A binder for this site on a bacterial mobilisation domain-containing protein had to cover a long, mostly helical surface, burying its hydrophobic side chains while accommodating the polar and charged groups scattered among them. Every structure and outcome here reflects how a structure prediction model saw the interface, with nothing measured at the bench.

Target sequence: MANRTRNNGMYLMLSDDELEILNKKYELSGCKTLRRFIMKCILEKDIFVLDMKVFKEMSANIGRITGSINQIAKRVNSTSIIYKDDINDLKKLLEKQGKDIYFLRKKLYELGNLGTNYTEKI

Starting minibinder, 77 residues: MKELLRQAKELLREVDANDDMSPDEMLETVSTIMQILDGIEALDIGSPEGYEAVKLLIKIALKLPVKVPQKMKKEFS

Computed backbone of the complex, before any changes:
């Protein structure tokens, strides 16, 4: 097979000091190639490109759910009685909270799969 | 009911010991709270053990939002 899977190049201009740092860290890394060293550094750094709109919406939803749960807590503490409606309300709020956590987990899984798949190919 | 209260206490201990809960751990915690609440509802909400168990579960639920993984709080630069 004559096809190359790595057919994209890039060009970097480095100062003498920048090149010295790069070469020193590359030597210490024990990596067989500069490409492997650079990709290892990139993959070990947790850099998320997260849509800030989605993050803000999730944070706002979590805040509303937390406030509603705290209202149940205040009512239960003030009355020292737990009603069936309190249990039902808490269940509904927990389902919403779990949905928001699942949505966050789904986004993190998508990002983690990109990094994990690259590492496994190396 | 005593078993359900024991489960709520154990869950609180696990949550308090975990300073950096993953999203998977948070979802499992929510599922466990739901299971314990279902058990309390099926038995006797008015019992002292039931009251204490629900209070612990509410306390756990209020802790979950502050367990967001630190990786998501990092600035990307």

At the start, the binder's second helix lay along the target from Lys84 to Arg105, while its third helix ran from target Ile82 toward Phe48. All mutations below were in the binder, and each candidate was compared with the working design, meaning the best one so far.

Candidate 1 changed valine 68 to histidine and glutamate 75 to aspartate, and it ranked far worse. Neither third-helix residue had held a steady contact with the target, yet the mutant could not be docked with confidence. The contacts did not explain the loss.

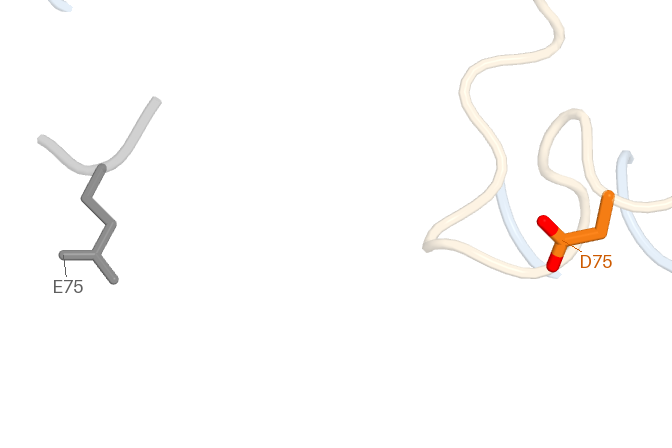
Glutamate 75 to aspartate on the earlier pose, old side chain gray and new orange, with no target residue (blue in other close-ups) near enough to draw. These views use one predicted model apiece and draw its polar contacts as dashes; some don't hold up in repeat predictions, and the text doesn't count them.

Candidate 2, proline 69 to tyrosine with lysine 71 to arginine, was expected to be a much stronger binder and became the working design. Both third-helix positions had lacked a steady partner. Now Arg71 rested against target Leu104, and Tyr69 grazed target Phe55, Ser59 and Ile62. Arginine can cover a leucine while keeping its charge exposed, and removing a proline may have steadied the helix, but the two effects were not separated.

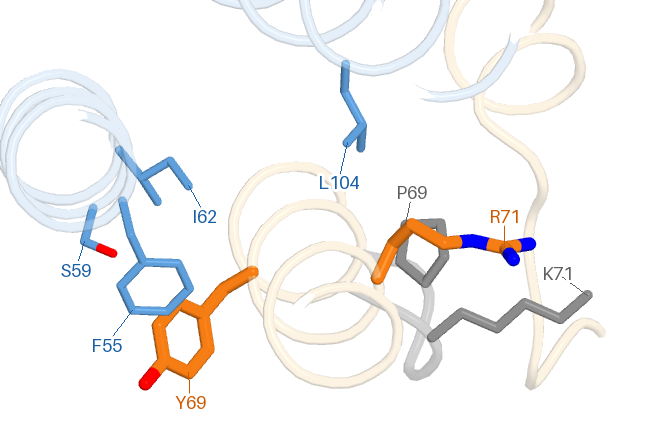
Proline 69 to tyrosine and lysine 71 to arginine near target Phe55, Ser59, Ile62 and Leu104, with the old binder laid onto the new pose.

With leucine 37 to tryptophan and isoleucine 45 to valine, candidate 3 ranked worse. In the second helix, tryptophan met the same target residues as leucine had (Ile87, Leu90 and Lys91), so its bulk found no new partner. In the loop, the shorter valine lost isoleucine's hold on target Ile82, Lys84 and Ile87. Binder Val30 also left target Leu94, which suggested looser packing overall.

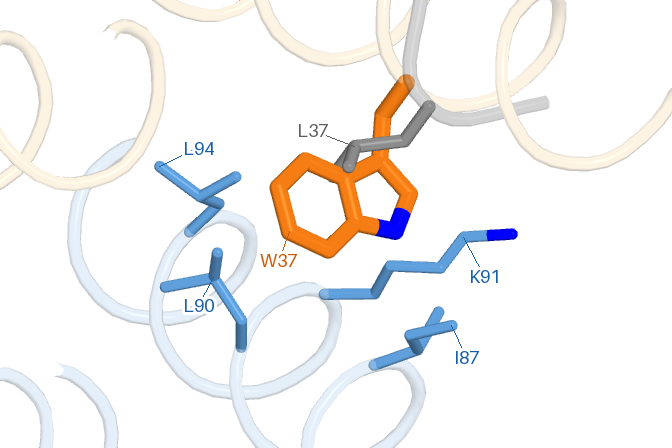
Leucine 37 to tryptophan beside target Ile87, Leu90, Lys91 and Leu94.

Candidate 4 carried proline 23 to alanine and leucine 37 to glutamine, and was expected to be a far weaker binder. No reliable complex emerged. Pro23, early in the second helix, had touched target Leu104, Arg105 and Leu108. Trimming it may have cost packing, and glutamine's amide probably suited the greasy surroundings of Leu37 poorly.

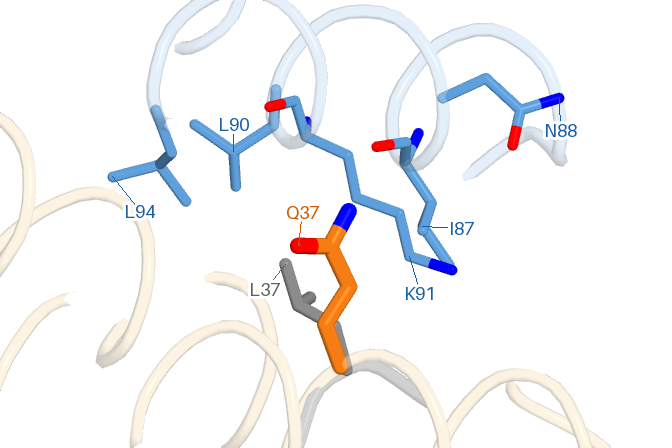
Leucine 37 to glutamine on the earlier pose, near target Ile87, Leu90, Lys91 and Leu94.

Leucine 37 to lysine and isoleucine 58 to tyrosine gave candidate 5, which ranked far worse and had no dependable placement. Lysine would have put a positive charge beside target Lys91. In the third helix, Ile58 had sat against the target's small Ala73, where the close approach may have left no room for a ring.

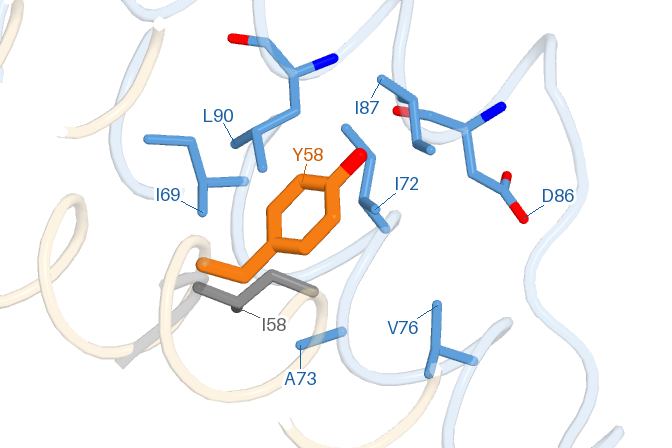
Isoleucine 58 to tyrosine on the earlier pose, among target Ile69, Ala73, Val76 and Leu90.

Candidate 6 combined leucine 27 to glutamine with isoleucine 58 to lysine and was predicted to bind far more weakly. Its position on the target became uncertain. Leu27, in the second helix, had covered target Gly98 and Ile101, and Ile58 had covered target Ala73. Both replacements would probably have had to shed water against surfaces offering little polar compensation.

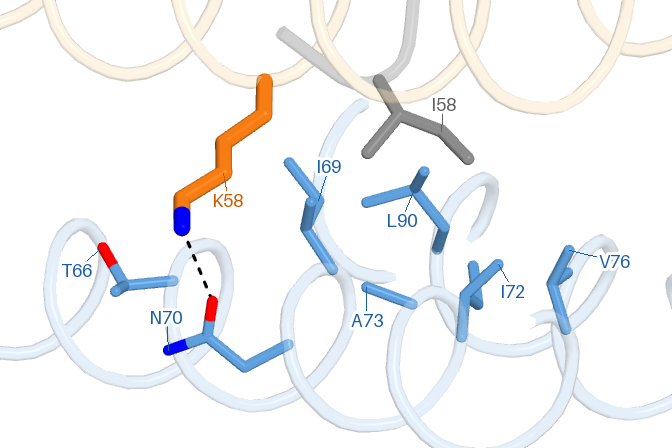
Isoleucine 58 to lysine near target Ile69, Asn70, Ala73 and Leu90.

In candidate 7, leucine 27 to isoleucine plus tyrosine 69 to phenylalanine ranked far worse, with no trustworthy pose despite the modest chemical change. Isoleucine branches next to the backbone, which may have suited the helix or the fit over target Gly98 poorly. Tyr69 had made only glancing contact, although loss of its hydroxyl could not be excluded as the cause.

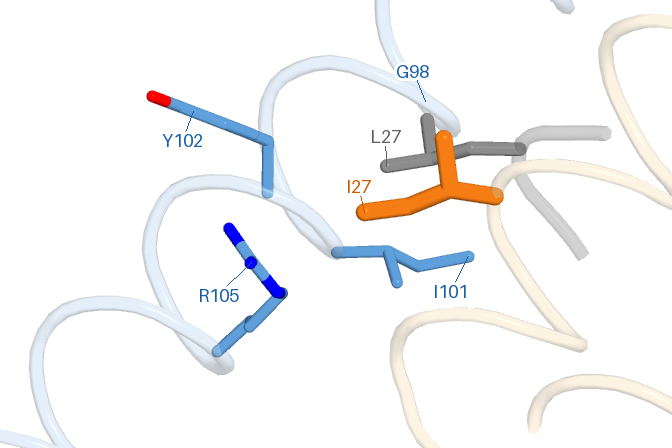
Leucine 27 to isoleucine facing target Gly98, Ile101, Tyr102 and Arg105.

Candidate 8 changed leucine 64 to isoleucine and tyrosine 69 to glycine. It ranked better, and both mutations were kept. In the third helix, Ile64 leaned on target Gln97, where leucine had found no steady partner. Gly69 gave up tyrosine's light contacts, and binder Val68 lost target Ile101. The ring was evidently dispensable, and the new packing may have outweighed these losses.

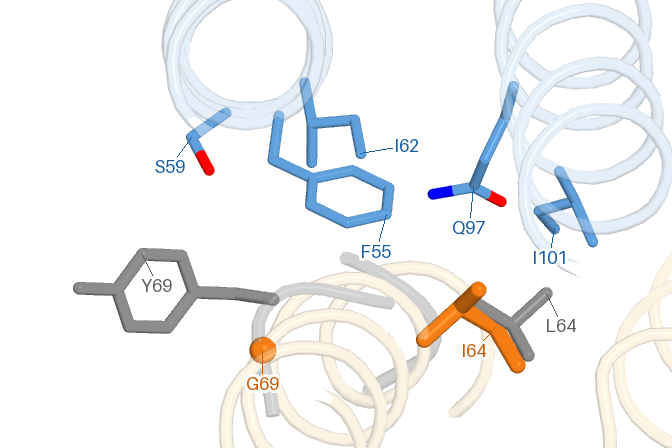
Leucine 64 to isoleucine and tyrosine 69 to glycine, with target Phe55, Ile62, Gln97 and Ile101.

Proline 23 to lysine with alanine 61 to valine, candidate 9, was expected to be a much weaker binder and could not be placed reliably. Pro23 had lain against target Leu104 and Arg105, where lysine risked charge repulsion. Ala61, in the third helix, had made a backbone hydrogen bond to target Gln97, which a branched valine might have disturbed.

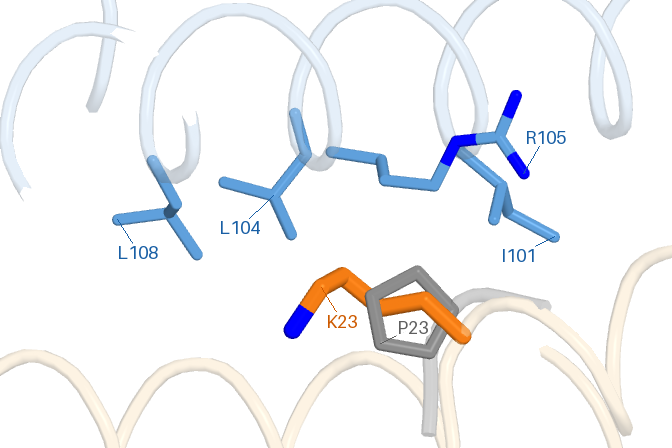
Proline 23 to lysine near target Ile101, Leu104, Arg105 and Leu108.

Candidate 10 paired leucine 27 to serine with glutamate 41 to tryptophan and ranked far worse. The prediction settled on no convincing complex. Serine was probably too small and polar to replace leucine over target Gly98, Ile101 and Tyr102. Farther along the same helix, tryptophan could not keep glutamate's salt bridge to target Lys91.

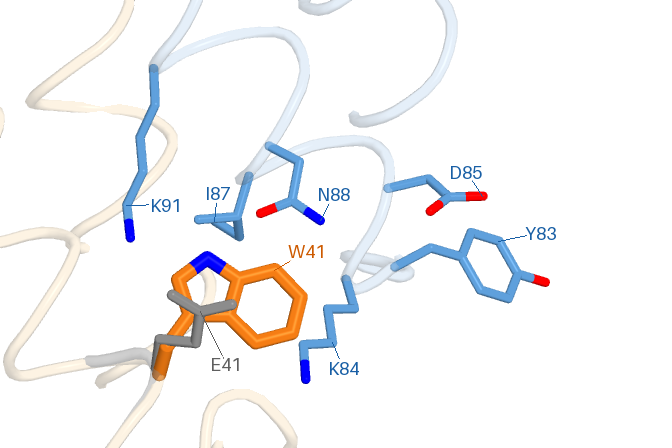
Glutamate 41 to tryptophan on the earlier pose, near target Lys84, Ile87, Asn88 and Lys91.

Candidate 11, proline 65 to serine with valine 68 to histidine, was expected to be a stronger binder and took over as the working design. In the third helix, Pro65 had simply touched target Ile62 and Thr66, whereas Ser65 hydrogen-bonded to target Thr66 and Gln97. His68 kept valine's contact with target Ile62 and also reached target Asp100 and Ile101. Satisfying polar groups and covering more surface plausibly both helped. The same histidine had appeared in candidate 1, so that loss probably involved Asp75 or the different neighboring residues.

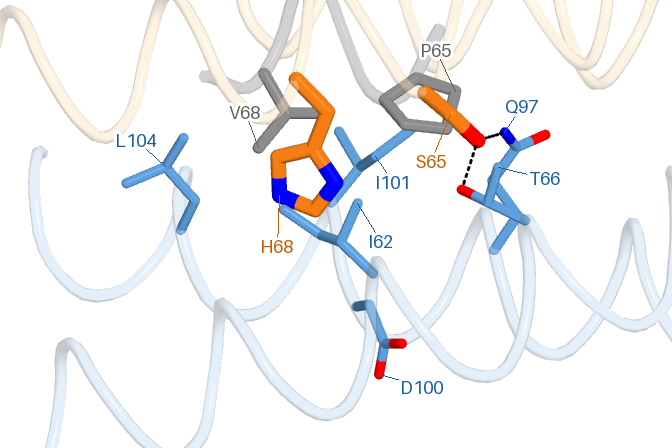
Proline 65 to serine and valine 68 to histidine among target Ile62, Thr66, Gln97, Asp100 and Ile101.

Histidine 68 to glutamine and glycine 69 to glutamate left candidate 12 ranked about the same, so neither was adopted. Gln68 held target Ile62 and Ile101 but not Asp100, while Glu69, like glycine, only brushed target Ile62. Binder Arg71 and Phe76 picked up target Leu108 and Leu111, respectively, without clear benefit.

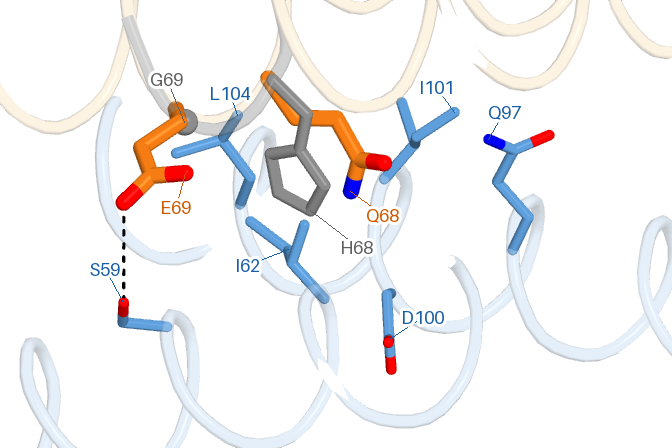
Histidine 68 to glutamine and glycine 69 to glutamate near target Ser59, Ile62, Asp100 and Ile101.

Candidate 13 introduced isoleucine 45 to tyrosine and alanine 61 to glutamine, and came out roughly level with the working design, which stayed. Tyr45 kept isoleucine's partners. Gln61 retained the backbone bond to target Gln97, added a side-chain bond to it and reached target Ile69 and Leu94. Binder Leu37, Leu62 and Ile64 lost target Leu90, Asn70 and Gln97, respectively, perhaps canceling the gain.

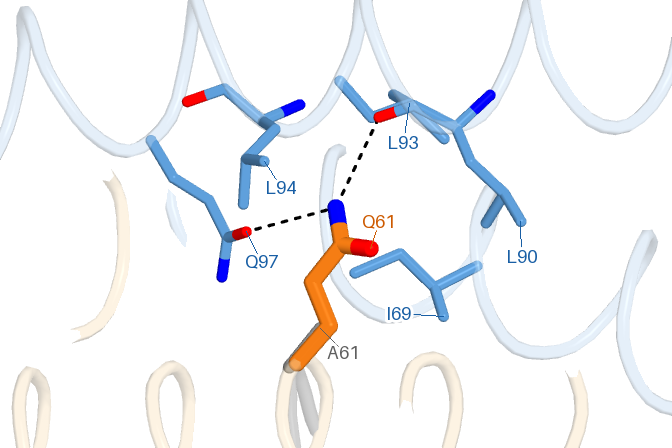
Alanine 61 to glutamine beside target Ile69, Leu90, Leu94 and Gln97.

For candidate 14, valine 54 to isoleucine and methionine 72 to isoleucine left predicted binding about unchanged and were not kept. Both lay in the third helix. Ile54 added target Ile87 to valine's contact with Ile82. Ile72 stayed on target Phe55, Met58 and Ile62, trading Ser59 for Leu104. These patches seemed to tolerate similar hydrophobic side chains.

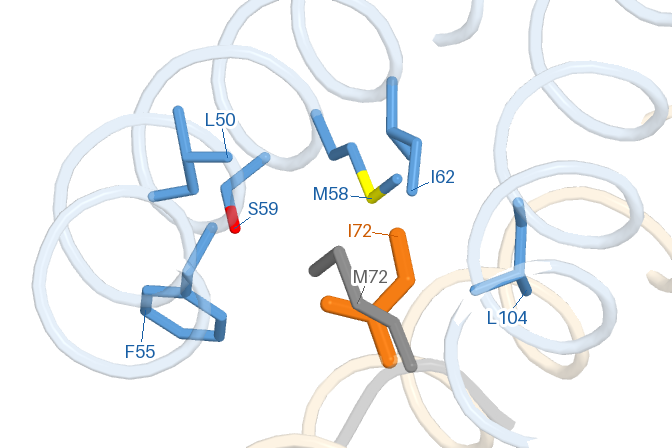
Methionine 72 to isoleucine among target Phe55, Met58, Ile62 and Leu104.

Candidate 15, leucine 27 to methionine with lysine 55 to histidine, ranked about even and was set aside. Met27 kept target Ile101 and Tyr102 but lost Gly98. In the third helix, Lys55 had skimmed target Val76 and Asn77, and histidine skimmed only the latter. Methionine may have been tolerated because, like leucine, it is hydrophobic and unbranched next to the backbone.

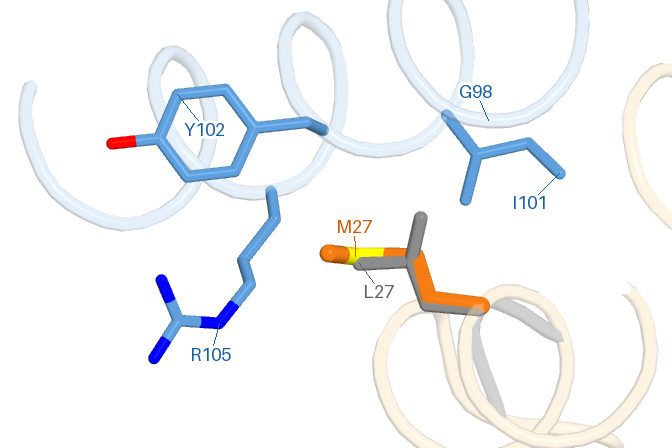
Leucine 27 to methionine facing target Gly98, Ile101, Tyr102 and Arg105.

With tyrosine 51 to phenylalanine and alanine 61 to leucine, candidate 16 was expected to be a weaker binder. Early in the third helix, Phe51 still covered target Val76, Ser80 and Ile82 and added Ile81, but it lacked tyrosine's hydrogen bond to the target's Val76 backbone. Leu61 reached target Ile69 and Leu94 while losing the bond to Gln97, and binder Leu37 slipped off target Leu90. Extra hydrophobic contact apparently did not repay the lost hydrogen bonds.

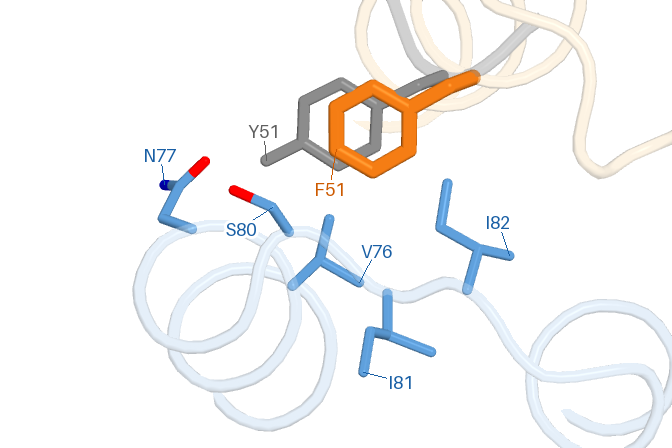
Tyrosine 51 to phenylalanine beside target Val76, Ser80, Ile81 and Ile82.

The best design overall was candidate 11, which ranked far better than the start and had a confidently predicted interface. It differed from the starting binder by Ile64, Ser65, His68, Gly69 and Arg71.

Final sequence: MKELLRQAKELLREVDANDDMSPDEMLETVSTIMQILDGIEALDIGSPEGYEAVKLLIKIALKISVKHGQRMKKEFS

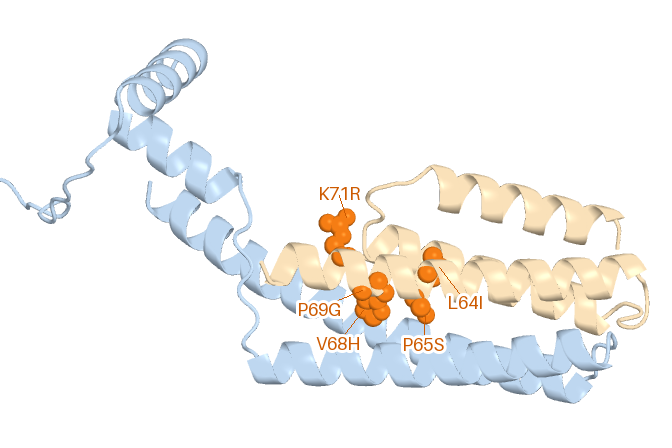
The final complex, target pale blue and binder pale orange, with side chains that differ from the start as orange spheres.

For this target, the predictions favored a hydrophobic binder face edged with polar contacts. In the binder's second helix, that meant Pro23, leucine or methionine at 27, and leucine at 37, with Asp24, Asp38 and Glu41 pairing with the target's Arg105, Lys91 and Lys84. Beyond it, they favored a hydrophobic side chain larger than valine at 45 and nonaromatic hydrophobic ones at 54, 58 and 72. Binder Tyr51, Ala61 and Ser65 supplied hydrogen bonds, histidine or glutamine suited 68, Arg71 covered target Leu104, and 69 needed no side chain.

Because the mutations came in pairs, the warnings remained inferences. The predictions disfavored designs that replaced Pro23, put polar groups at 27, 37 or 58, added rings at 37 or 58, branched close to the backbone at 27 or 61, or exchanged a hydrogen bond or salt bridge for hydrophobic surface.